# Side-chain swaps in a nanobody against a DUF4145 domain-containing protein

The target was a DUF4145 domain-containing protein from Pseudomonadota.

Target sequence: MATIVAGCPRCSVERMTFDIAAFHLIFVEHRWQHHYEAYSICRKCNSGTIFAIKNKADRRTEDVNENISRISYDITELFDMKGYVSLKNVGCVKPPEFLPPPIRSAFDEGAKCISAGCWNAAATMFRMALDLATRPLLPPEGTTGINRRTRRDLGMRLPWLFDHGKLPEALRELSAAIHQDGNDGAHQGTLTKADALDLLDFTEALLTRLFTEPERLRLAAERRATRRAAE

Starting nanobody, numbered sequentially rather than by an antibody scheme: QVQLQESGGGLVQPGGSLRLSCAASGRIYGFYTMSWFRQAPGKEREFVATAVSIGGNTFYADSVQGRFTVSRDNAKNTVYLQMNSLKPEDTAVYYCAIRVLTDSYEWYDYWGQGTQVTVSS

Predicted starting complex, target first:
């Protein structure tokens, strides 16, 4: 059996030797780079892990790819480790770029909960991300024309923000994922997968419009300004 | 740790203009708002305008909408308040405030010392 050295995600031992029981070719990139999933067995804990690997640009990897079932030596130096397959990573949505760290943390926890099938927990974390992101869009406390419930309750806040032009109108239909009642998803236990996915869609779209798009435009403008100064 | 310095206040005639500045020093990273408040003698402090650090959003009190403009210079960590068509009712001490999202997921406020604006014949 081929072997590979990696950290074991099951027993947490670093630099552990794994016996590769099976390779599965997923696709070939650029006609030369083979991407495999490799079912591997930790020599310490005897648990299975599926590593995602791709061959390096090295002539030796051509022979490895052709004879992969017959190899009985360490291939660690011939492949790049992309990671490992786990339930918490399968279908895990990446956060939008350029999020403030607390908001990114809340989104990441929500996405992990989606991958684990924890719909109420996911919804709670997405509501937290939305609350943190939208609160500074309100007038400061003490301002007339907005009541306390609208400030506190995400379900009342979002319609107010749309009506006052603080959020893009194109997102209003998706905002239906936030109901005016029942914001405590973890306590109620009533949310479905569809409800959590609707919240994910809205949360991702809103955070992209508030953080990702403006920062990308700013960076692009900086690159243009830097080129002109150098010319 | 955050320090705010207002400037640009003074005496101006009705219908005149002033530009206030608020420079922030110290460590300001990520997501915050910079706001203007004002307090006239014998009155409560009231909101005037806000600029959000990311996304370019701004907010105005109804009493100043269309007359005041808030803007930011991110390179200088400075917010400006352009005040046009000034009225005697705009006479107040104007305070700069910054609201920061903390590592504890809470919003915290820092306040400046204020600058006097007087609109008088």
């Amino acid at each position: 059996m081929a072997t590979i050295v990696a950290g074991c995600p099951r027993c947490s031992v670093e630099r552990m030797t794994f016996d590769i029981a099976a390779f599965h070719l997923i696709f070939v990139e650029h006609r030369w780079q083979h991407h495999y999933e490799a079912y591997s067995i930790c020599r310490k804990c005897n648990s299975g892990t599926i590593f995602a690997i791709k061959n390096k640009a090295d002539r030796r990897t051509e022979d490895v790819n052709e004879n992969i079932s017959r190899i009985s030596y360490d291939i660690t130096e011939l492949f790049d480790m992309k990671g490992y397959v786990s339930l918490k990573n399968v279908g895990c949505v990446k956060p939008p770029e350029f999020l403030p760290p607390p908001i990114r943390s809340a989104f990441d926890e929500g996405a992990k909960c989606i991958s684990a099938g924890c719909w109420n927990a996911a919804a709670t974390m997405f509501r937290m991300a939305l609350d943190l992101a939208t609160r500074p869009l309100l007038p400061p406390e003490g301002t007339t024309g907005i009541n306390r419930r609208t400030r506190r309750d995400l379900g009342m806040r979002l319609p107010w923000l749309f009506d006052h032009g603080k959020l893009p109108e194109a997102l209003r239909e998706l905002s239906a994922a936030i109901h005016q009642d029942g914001n405590d998803g973890a306590h109620q236990g009533t949310l479905t997968k569809a409800d959590a996915l609707d919240l994910l869609d809205f949360t991702e779209a809103l955070l992209t419009r508030l953080f990702t798009e403006p920062e990308r435009l700013r960076l692009a403008a900086e690159r243009r300004a830097t080129r002109r100064a150098a010319e | 740790q955050v320090q705010l310095q207002e400037s640009g206040g003074g005496l101006v005639q009705p219908g005149g203009s002033l530009r206030l500045s608020c420079a922030a020093s110290g460590r300001i990273y990520g997501f915050y708002t910079m706001s203007w408040f004002r307090q006239a003698p014998g009155k409560e402090r009231e909101f005037v305008a806000t600029a959000v650090s990311i996304g370019g959003n701004t907010f105005y009190a109804d009493s100043v909408q269309g007359r005041f403009t808030v803007s930011r210079d991110n390179a200088k960590n400075t917010v400006y308040l352009q005040m046009n068509s000034l009225k005697p009712e705009d006479t107040a001490v104007y305070y700069c405030a910054i609201r920061v999202l903390t590592d504890s997921y809470e919003w915290y406020d820092y306040w400046g010392q204020g600058t006097q604006v007087t609109v008088s014949s």

All structures and binding outcomes here were predicted by computer, not measured.

## Trial 1: F31V

The swap F31V, in the binder's CDR1, reduced predicted binding. F31 had rested against the target's P100, I103, P136 and F211, whereas the valine variant could not be placed reliably. Valine was probably too short to span that nonpolar patch. The starting nanobody remained the working design.

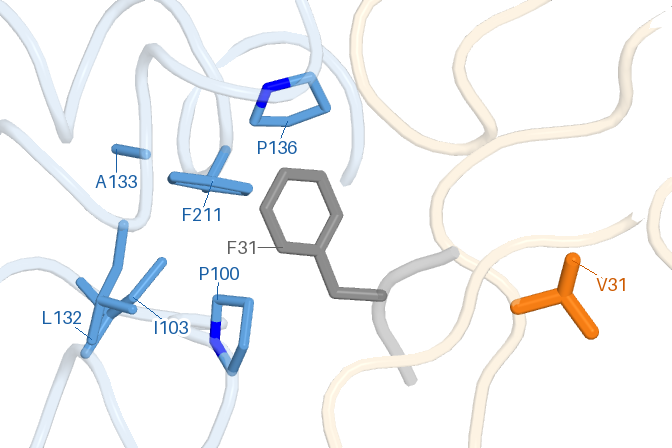
F31V laid onto the earlier pose, with the old side chain gray, the new one orange, and target residues, including P100, I103, P136 and F211, blue. Only one of the repeated predictions is pictured each time, with dashes for its possible hydrogen bonds; only those that persist from model to model count as bonds in the text.

## Trial 2: F59L

F59L, in CDR2, gave a poorer predicted binder and was dropped. The phenyl ring had lain against the target's L137 and K166. Leucine is also nonpolar, so hydrophobicity alone seemed insufficient here, although the variant's pose was too uncertain to show why.

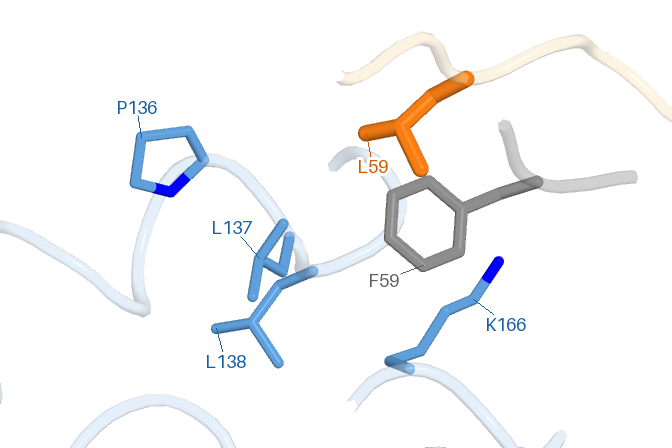
F59L beside target residues P136, L137, L138 and K166.

## Trial 3: Y105G

With Y105G, in CDR3, predicted binding was essentially unchanged, and tyrosine was kept. The binder's Y105 had contacted the target's P102 and M128 and formed a hydrogen bond with the target's S105. Glycine only grazed target P102 and L132. The contacts did not explain why removing so much cost so little.

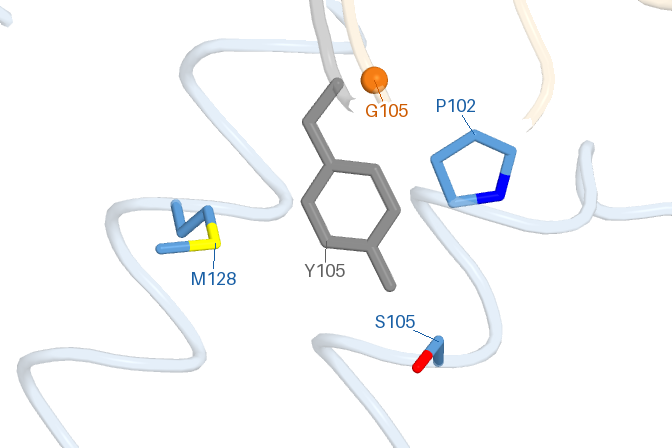
Y105G with target residues P102, S105 and M128.

## Trial 4: F31W and L101K

Pairing F31W in CDR1 with L101K in CDR3 brought a large predicted loss, and neither was kept. F31 had covered the patch around target I103 and F211, and L101 had touched target P102. The variant had no dependable pose. Tryptophan may have crowded the patch, or lysine may have brought a charge onto nonpolar surface, but the trial could not separate the two.

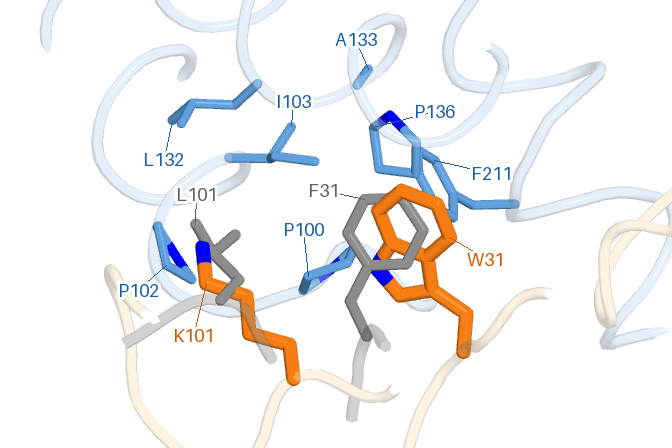
F31W and L101K among target residues including P100, P102, I103, P136 and F211.

## Trial 5: L101Y and Y105R

The CDR3 swaps L101Y and Y105R were computed to be strongly unfavorable together and were discarded. Both original residues had leaned on target P102, with Y105 also reaching target M128 and S105. No trustworthy complex emerged afterward. Extra bulk at 101, a positive charge at 105, or both could have been responsible.

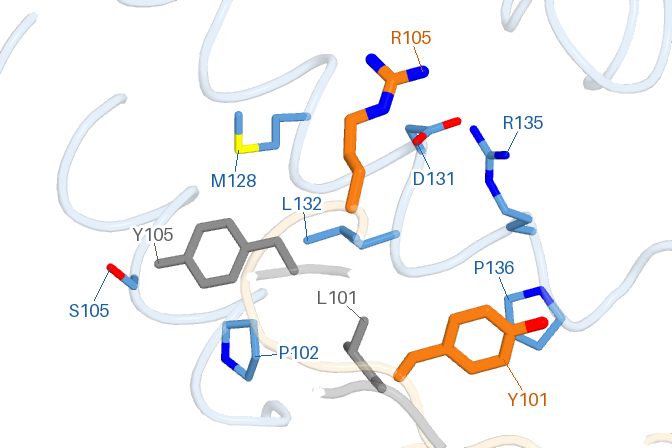
L101Y and Y105R laid onto the earlier pose, near target residues including P102, S105, M128 and R135.

## Trial 6: T58P

T58P, in CDR2, produced a predicted loss, so threonine stayed. T58 had only brushed target K166, yet the variant's placement became uncertain. Proline restricts the backbone and removes an amide hydrogen, so it may have distorted the segment carrying the binder's N57 and F59.

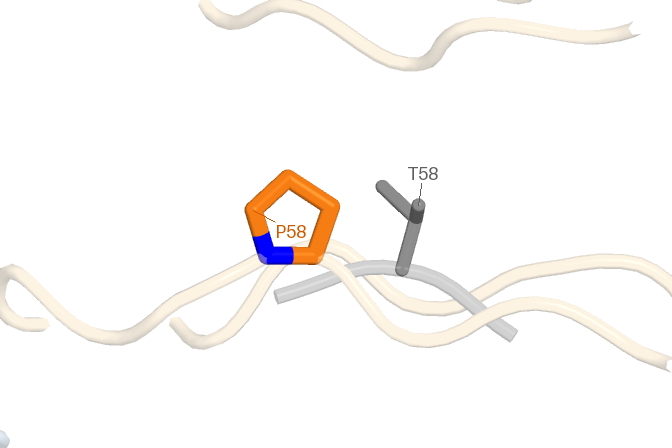
T58P, with no target residue near enough to be drawn.

## Trial 7: Y105L

Y105L made a much poorer predicted binder and was rejected. Tyrosine had met target P102, M128 and S105, while the leucine variant gave no reliable pose. Since glycine had been tolerated, loss of the ring and hydroxyl was not a sufficient explanation. Leucine's branched shape may have fitted worse than having no side chain.

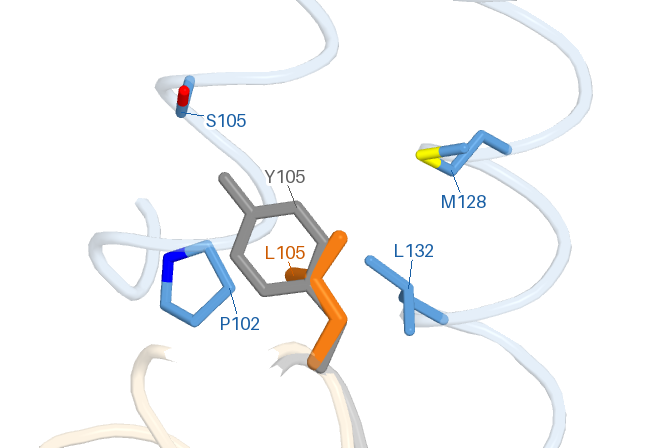
Y105L with target residues P102, S105, M128 and L132.

## Trial 8: F31L and F59W

Combining F31L with F59W left predicted binding about level, and the pair was not adopted. L31 retained target P136 and F211 but gave up P100 and I103. W59 spread over the target's L137 through P140, W160 and K166, and hydrogen-bonded to the L137 backbone. The pose shifted, and the binder's framework residue F37 lost its contact with target P140. Gains at one site may have offset losses elsewhere.

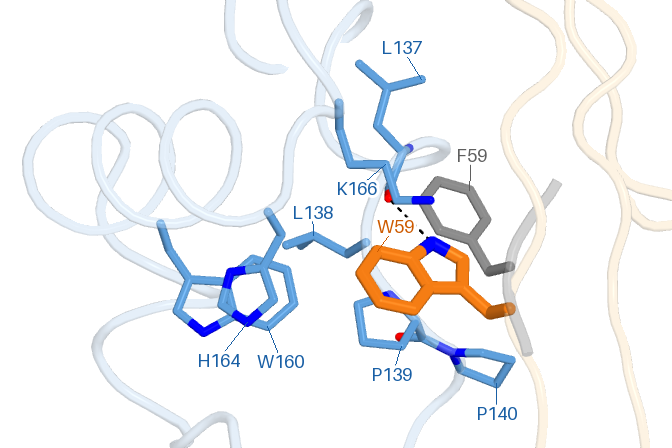
F59W with target residues L137 through P140, W160, H164 and K166.

## Trial 9: F59N

F59N was computed to be neutral, and phenylalanine remained. In place of the ring's packing, asparagine made hydrogen bonds to the target's L137 backbone and to K166. These apparently compensated for the ring, which the nonpolar leucine of trial 2 could not have done in the same way.

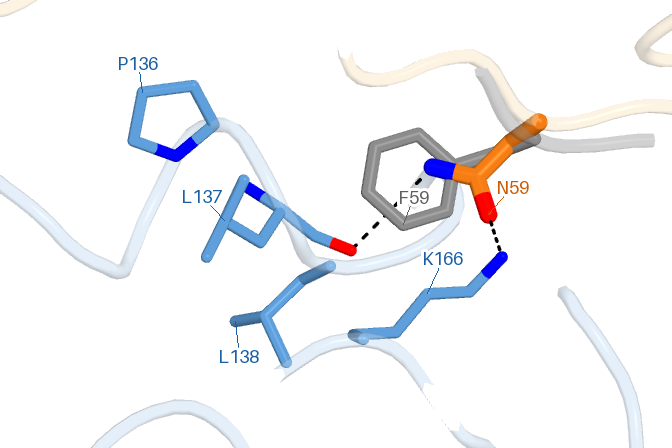
F59N beside target residues P136, L137, L138 and K166.

## Trial 10: D109L

D109L, in CDR3, yielded a predicted gain and entered the working design. Neither aspartate nor leucine had a lasting contact with the target, so the contacts offered no explanation. Replacing a charged side chain with a nonpolar one may have changed how CDR3 sat against the rest of the nanobody.

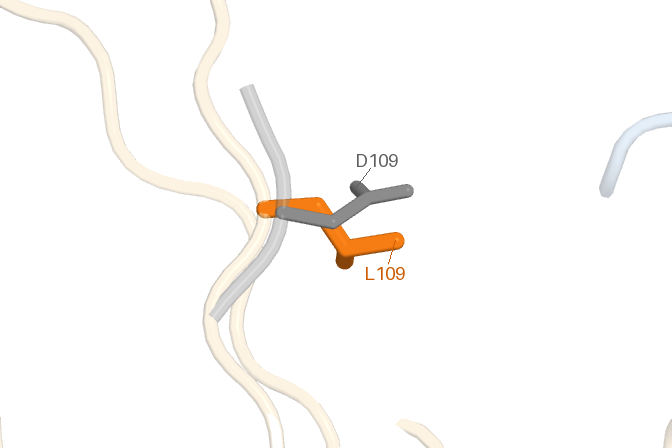
D109L, with the earlier binder laid onto the new pose and no target residue close enough to draw.

## Trial 11: F31Y

Predicted binding improved with F31Y, which was carried forward alongside D109L. Tyrosine kept the ring's contacts with target P100, I103, A133, P136 and F211 and added a hydrogen bond to the A133 backbone. Elsewhere, the binder's V52 came against target P136, and its L101 against target L132. The likely advantage was a ring of the same shape that also brought a hydroxyl within reach of a backbone partner.

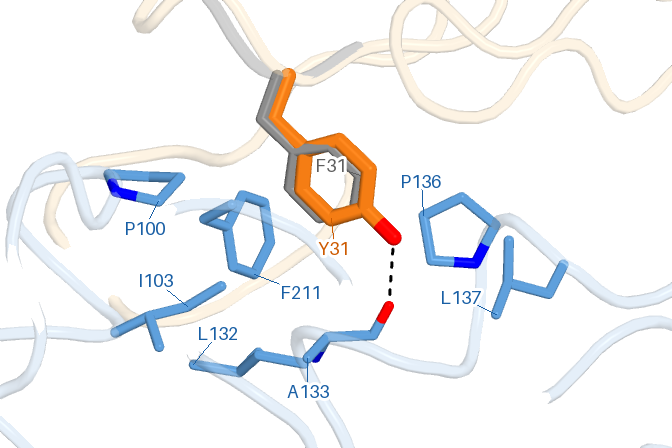
F31Y among target residues including P100, I103, A133, P136 and F211.

## Trial 12: Y29D

The CDR1 swap Y29D made little difference to predicted binding and was not retained. Tyrosine had lain across target P101 and P102, whereas aspartate merely skimmed P101. The binder's T50 gained a contact with target P140. Either that compensated, or the ring at 29 had contributed little.

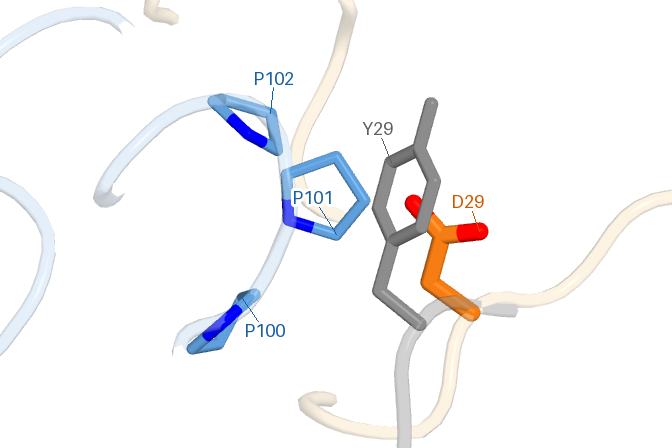
Y29D beside target residues P100, P101 and P102.

## Trial 13: Y105N

Y105N reduced predicted binding, and tyrosine again stayed. In the working design it contacted target P102, S105, M128 and L132, of which asparagine kept only P102. The binder's W107 also lost its packing and backbone hydrogen bond with target L132, and its V52 left target P136. Given the earlier tolerance of glycine, these wider disturbances may have mattered more than the missing ring.

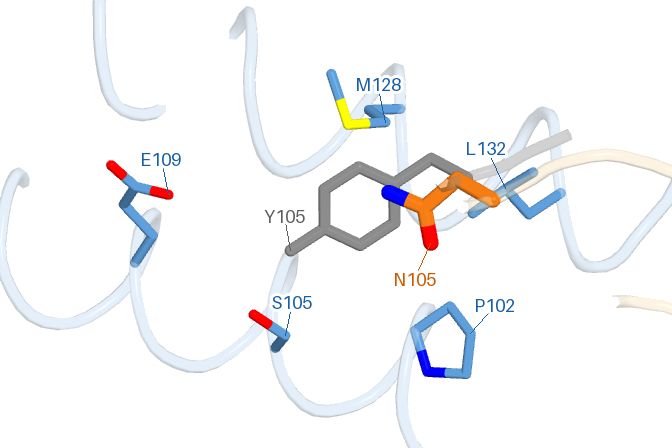
Y105N with target residues P102, S105, E109, M128 and L132.

## Trial 14: G30S and N57F

Together, G30S in CDR1 and N57F in CDR2 made a better predicted binder, and both joined the working design. Position 30 had no consistent target contact before or after. N57 had by now only a glancing contact with target L137 and K166, while F57 settled against both. The binder's Y105 also regained its hydrogen bond to target S105 and reached target A106. A ring suits leucine and the hydrocarbon stretch of lysine, but neither swap was tested alone, so the credit belonged to the pair.

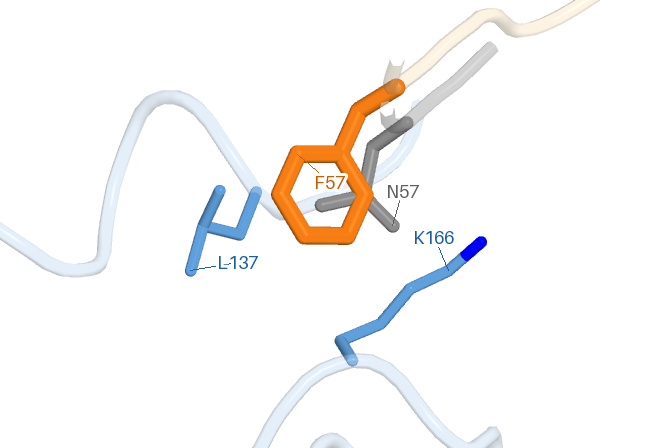
N57F with target residues L137 and K166.

## Trial 15: V52P

V52P, in CDR2, caused a large predicted loss and was discarded. Valine had rested on target P136, but proline held no stable contact. In CDR1, Y29 came away from target P101 and P102, and Y31 lost its hydrogen bond to target A133. Proline probably altered the backbone enough to unseat the neighboring loop.

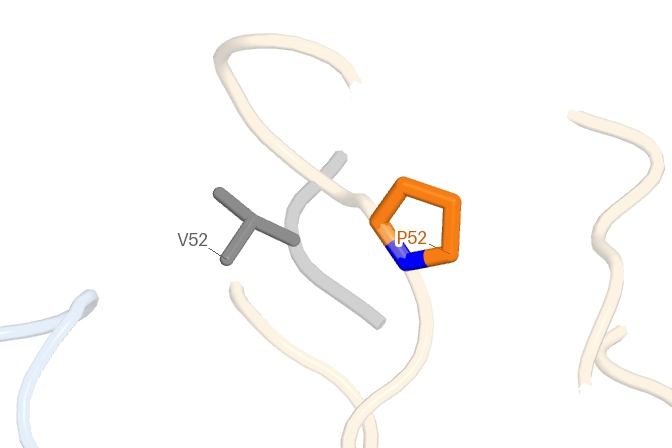
V52P, with the earlier binder laid onto the new pose and no target residue within drawing distance.

## Trial 16: F57H

After F57H, predicted binding was about the same, so the working design kept phenylalanine. Histidine stayed against target L137 but no longer packed with K166. A smaller, more polar ring seemed adequate, suggesting that this lysine contact was dispensable.

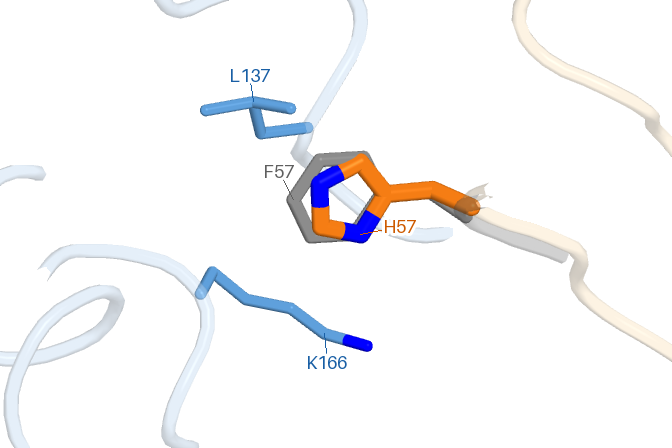
F57H with target residues L137 and K166.

## Trial 17: F59V and D103G

F59V in CDR2 with D103G in CDR3 was computed to be highly unfavorable, and both were dropped. F59 had stretched along the target's L137 through P140 and K166, while D103 had just brushed target P102. Neither replacement maintained a contact. Losing the ring's broad packing was a plausible cause, in line with F59L, but glycine could also have loosened CDR3.

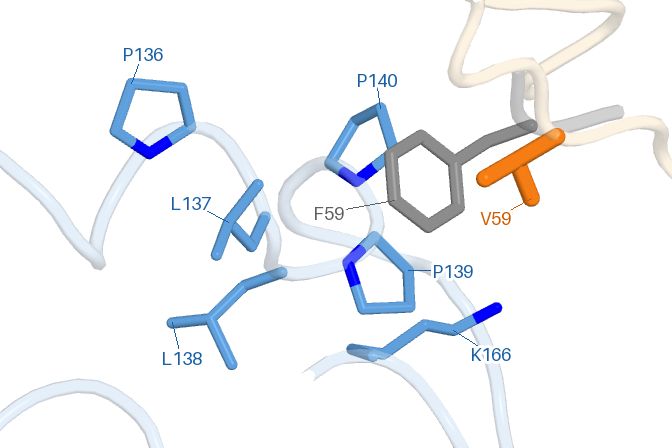
F59V beside target residues P136 through P140 and K166.

## The final design

The best design was the one from trial 14, carrying G30S, F31Y, N57F and D109L. It was a far better predicted binder than the starting nanobody, and its interface was modelled with confidence.

Final sequence: QVQLQESGGGLVQPGGSLRLSCAASGRIYSYYTMSWFRQAPGKEREFVATAVSIGGFTFYADSVQGRFTVSRDNAKNTVYLQMNSLKPEDTAVYYCAIRVLTDSYEWYLYWGQGTQVTVSS

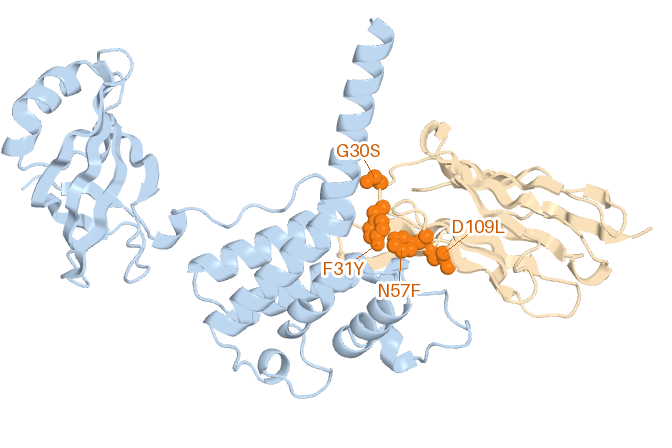
The whole final complex, with the target pale blue, the binder pale orange, and side chains that differ from the start as orange spheres.

## What this target wants from a binder

The predictions favored aromatic rings laid over a proline-rich, largely nonpolar surface, supported by hydrogen bonds to the target's backbone. Binder position 31 did best with tyrosine, which covered the patch around target I103, P136 and F211 and bonded to A133. Position 59 appeared to need either a broad ring along target L137 through P140 or compensating hydrogen bonds, as with asparagine. At 57, phenylalanine and histidine served about equally against target L137.

In CDR3, L101, Y105 and W107 covered the target helices bearing P102 and L132, although W107 was never varied and L101 never alone. No replacement bettered tyrosine at 105, and only glycine matched it. Away from the contacts, leucine was favored over aspartate at 109.

The predictions disfavored valine at 31, leucine at 59, leucine or asparagine at 105, and proline at 52 or 58. Both pairs that put a positive charge into CDR3 also fared badly, though the charge was never isolated. The most consistent warning was against trading an interface ring for a branched aliphatic side chain: each time that swap was made alone, predicted binding fell.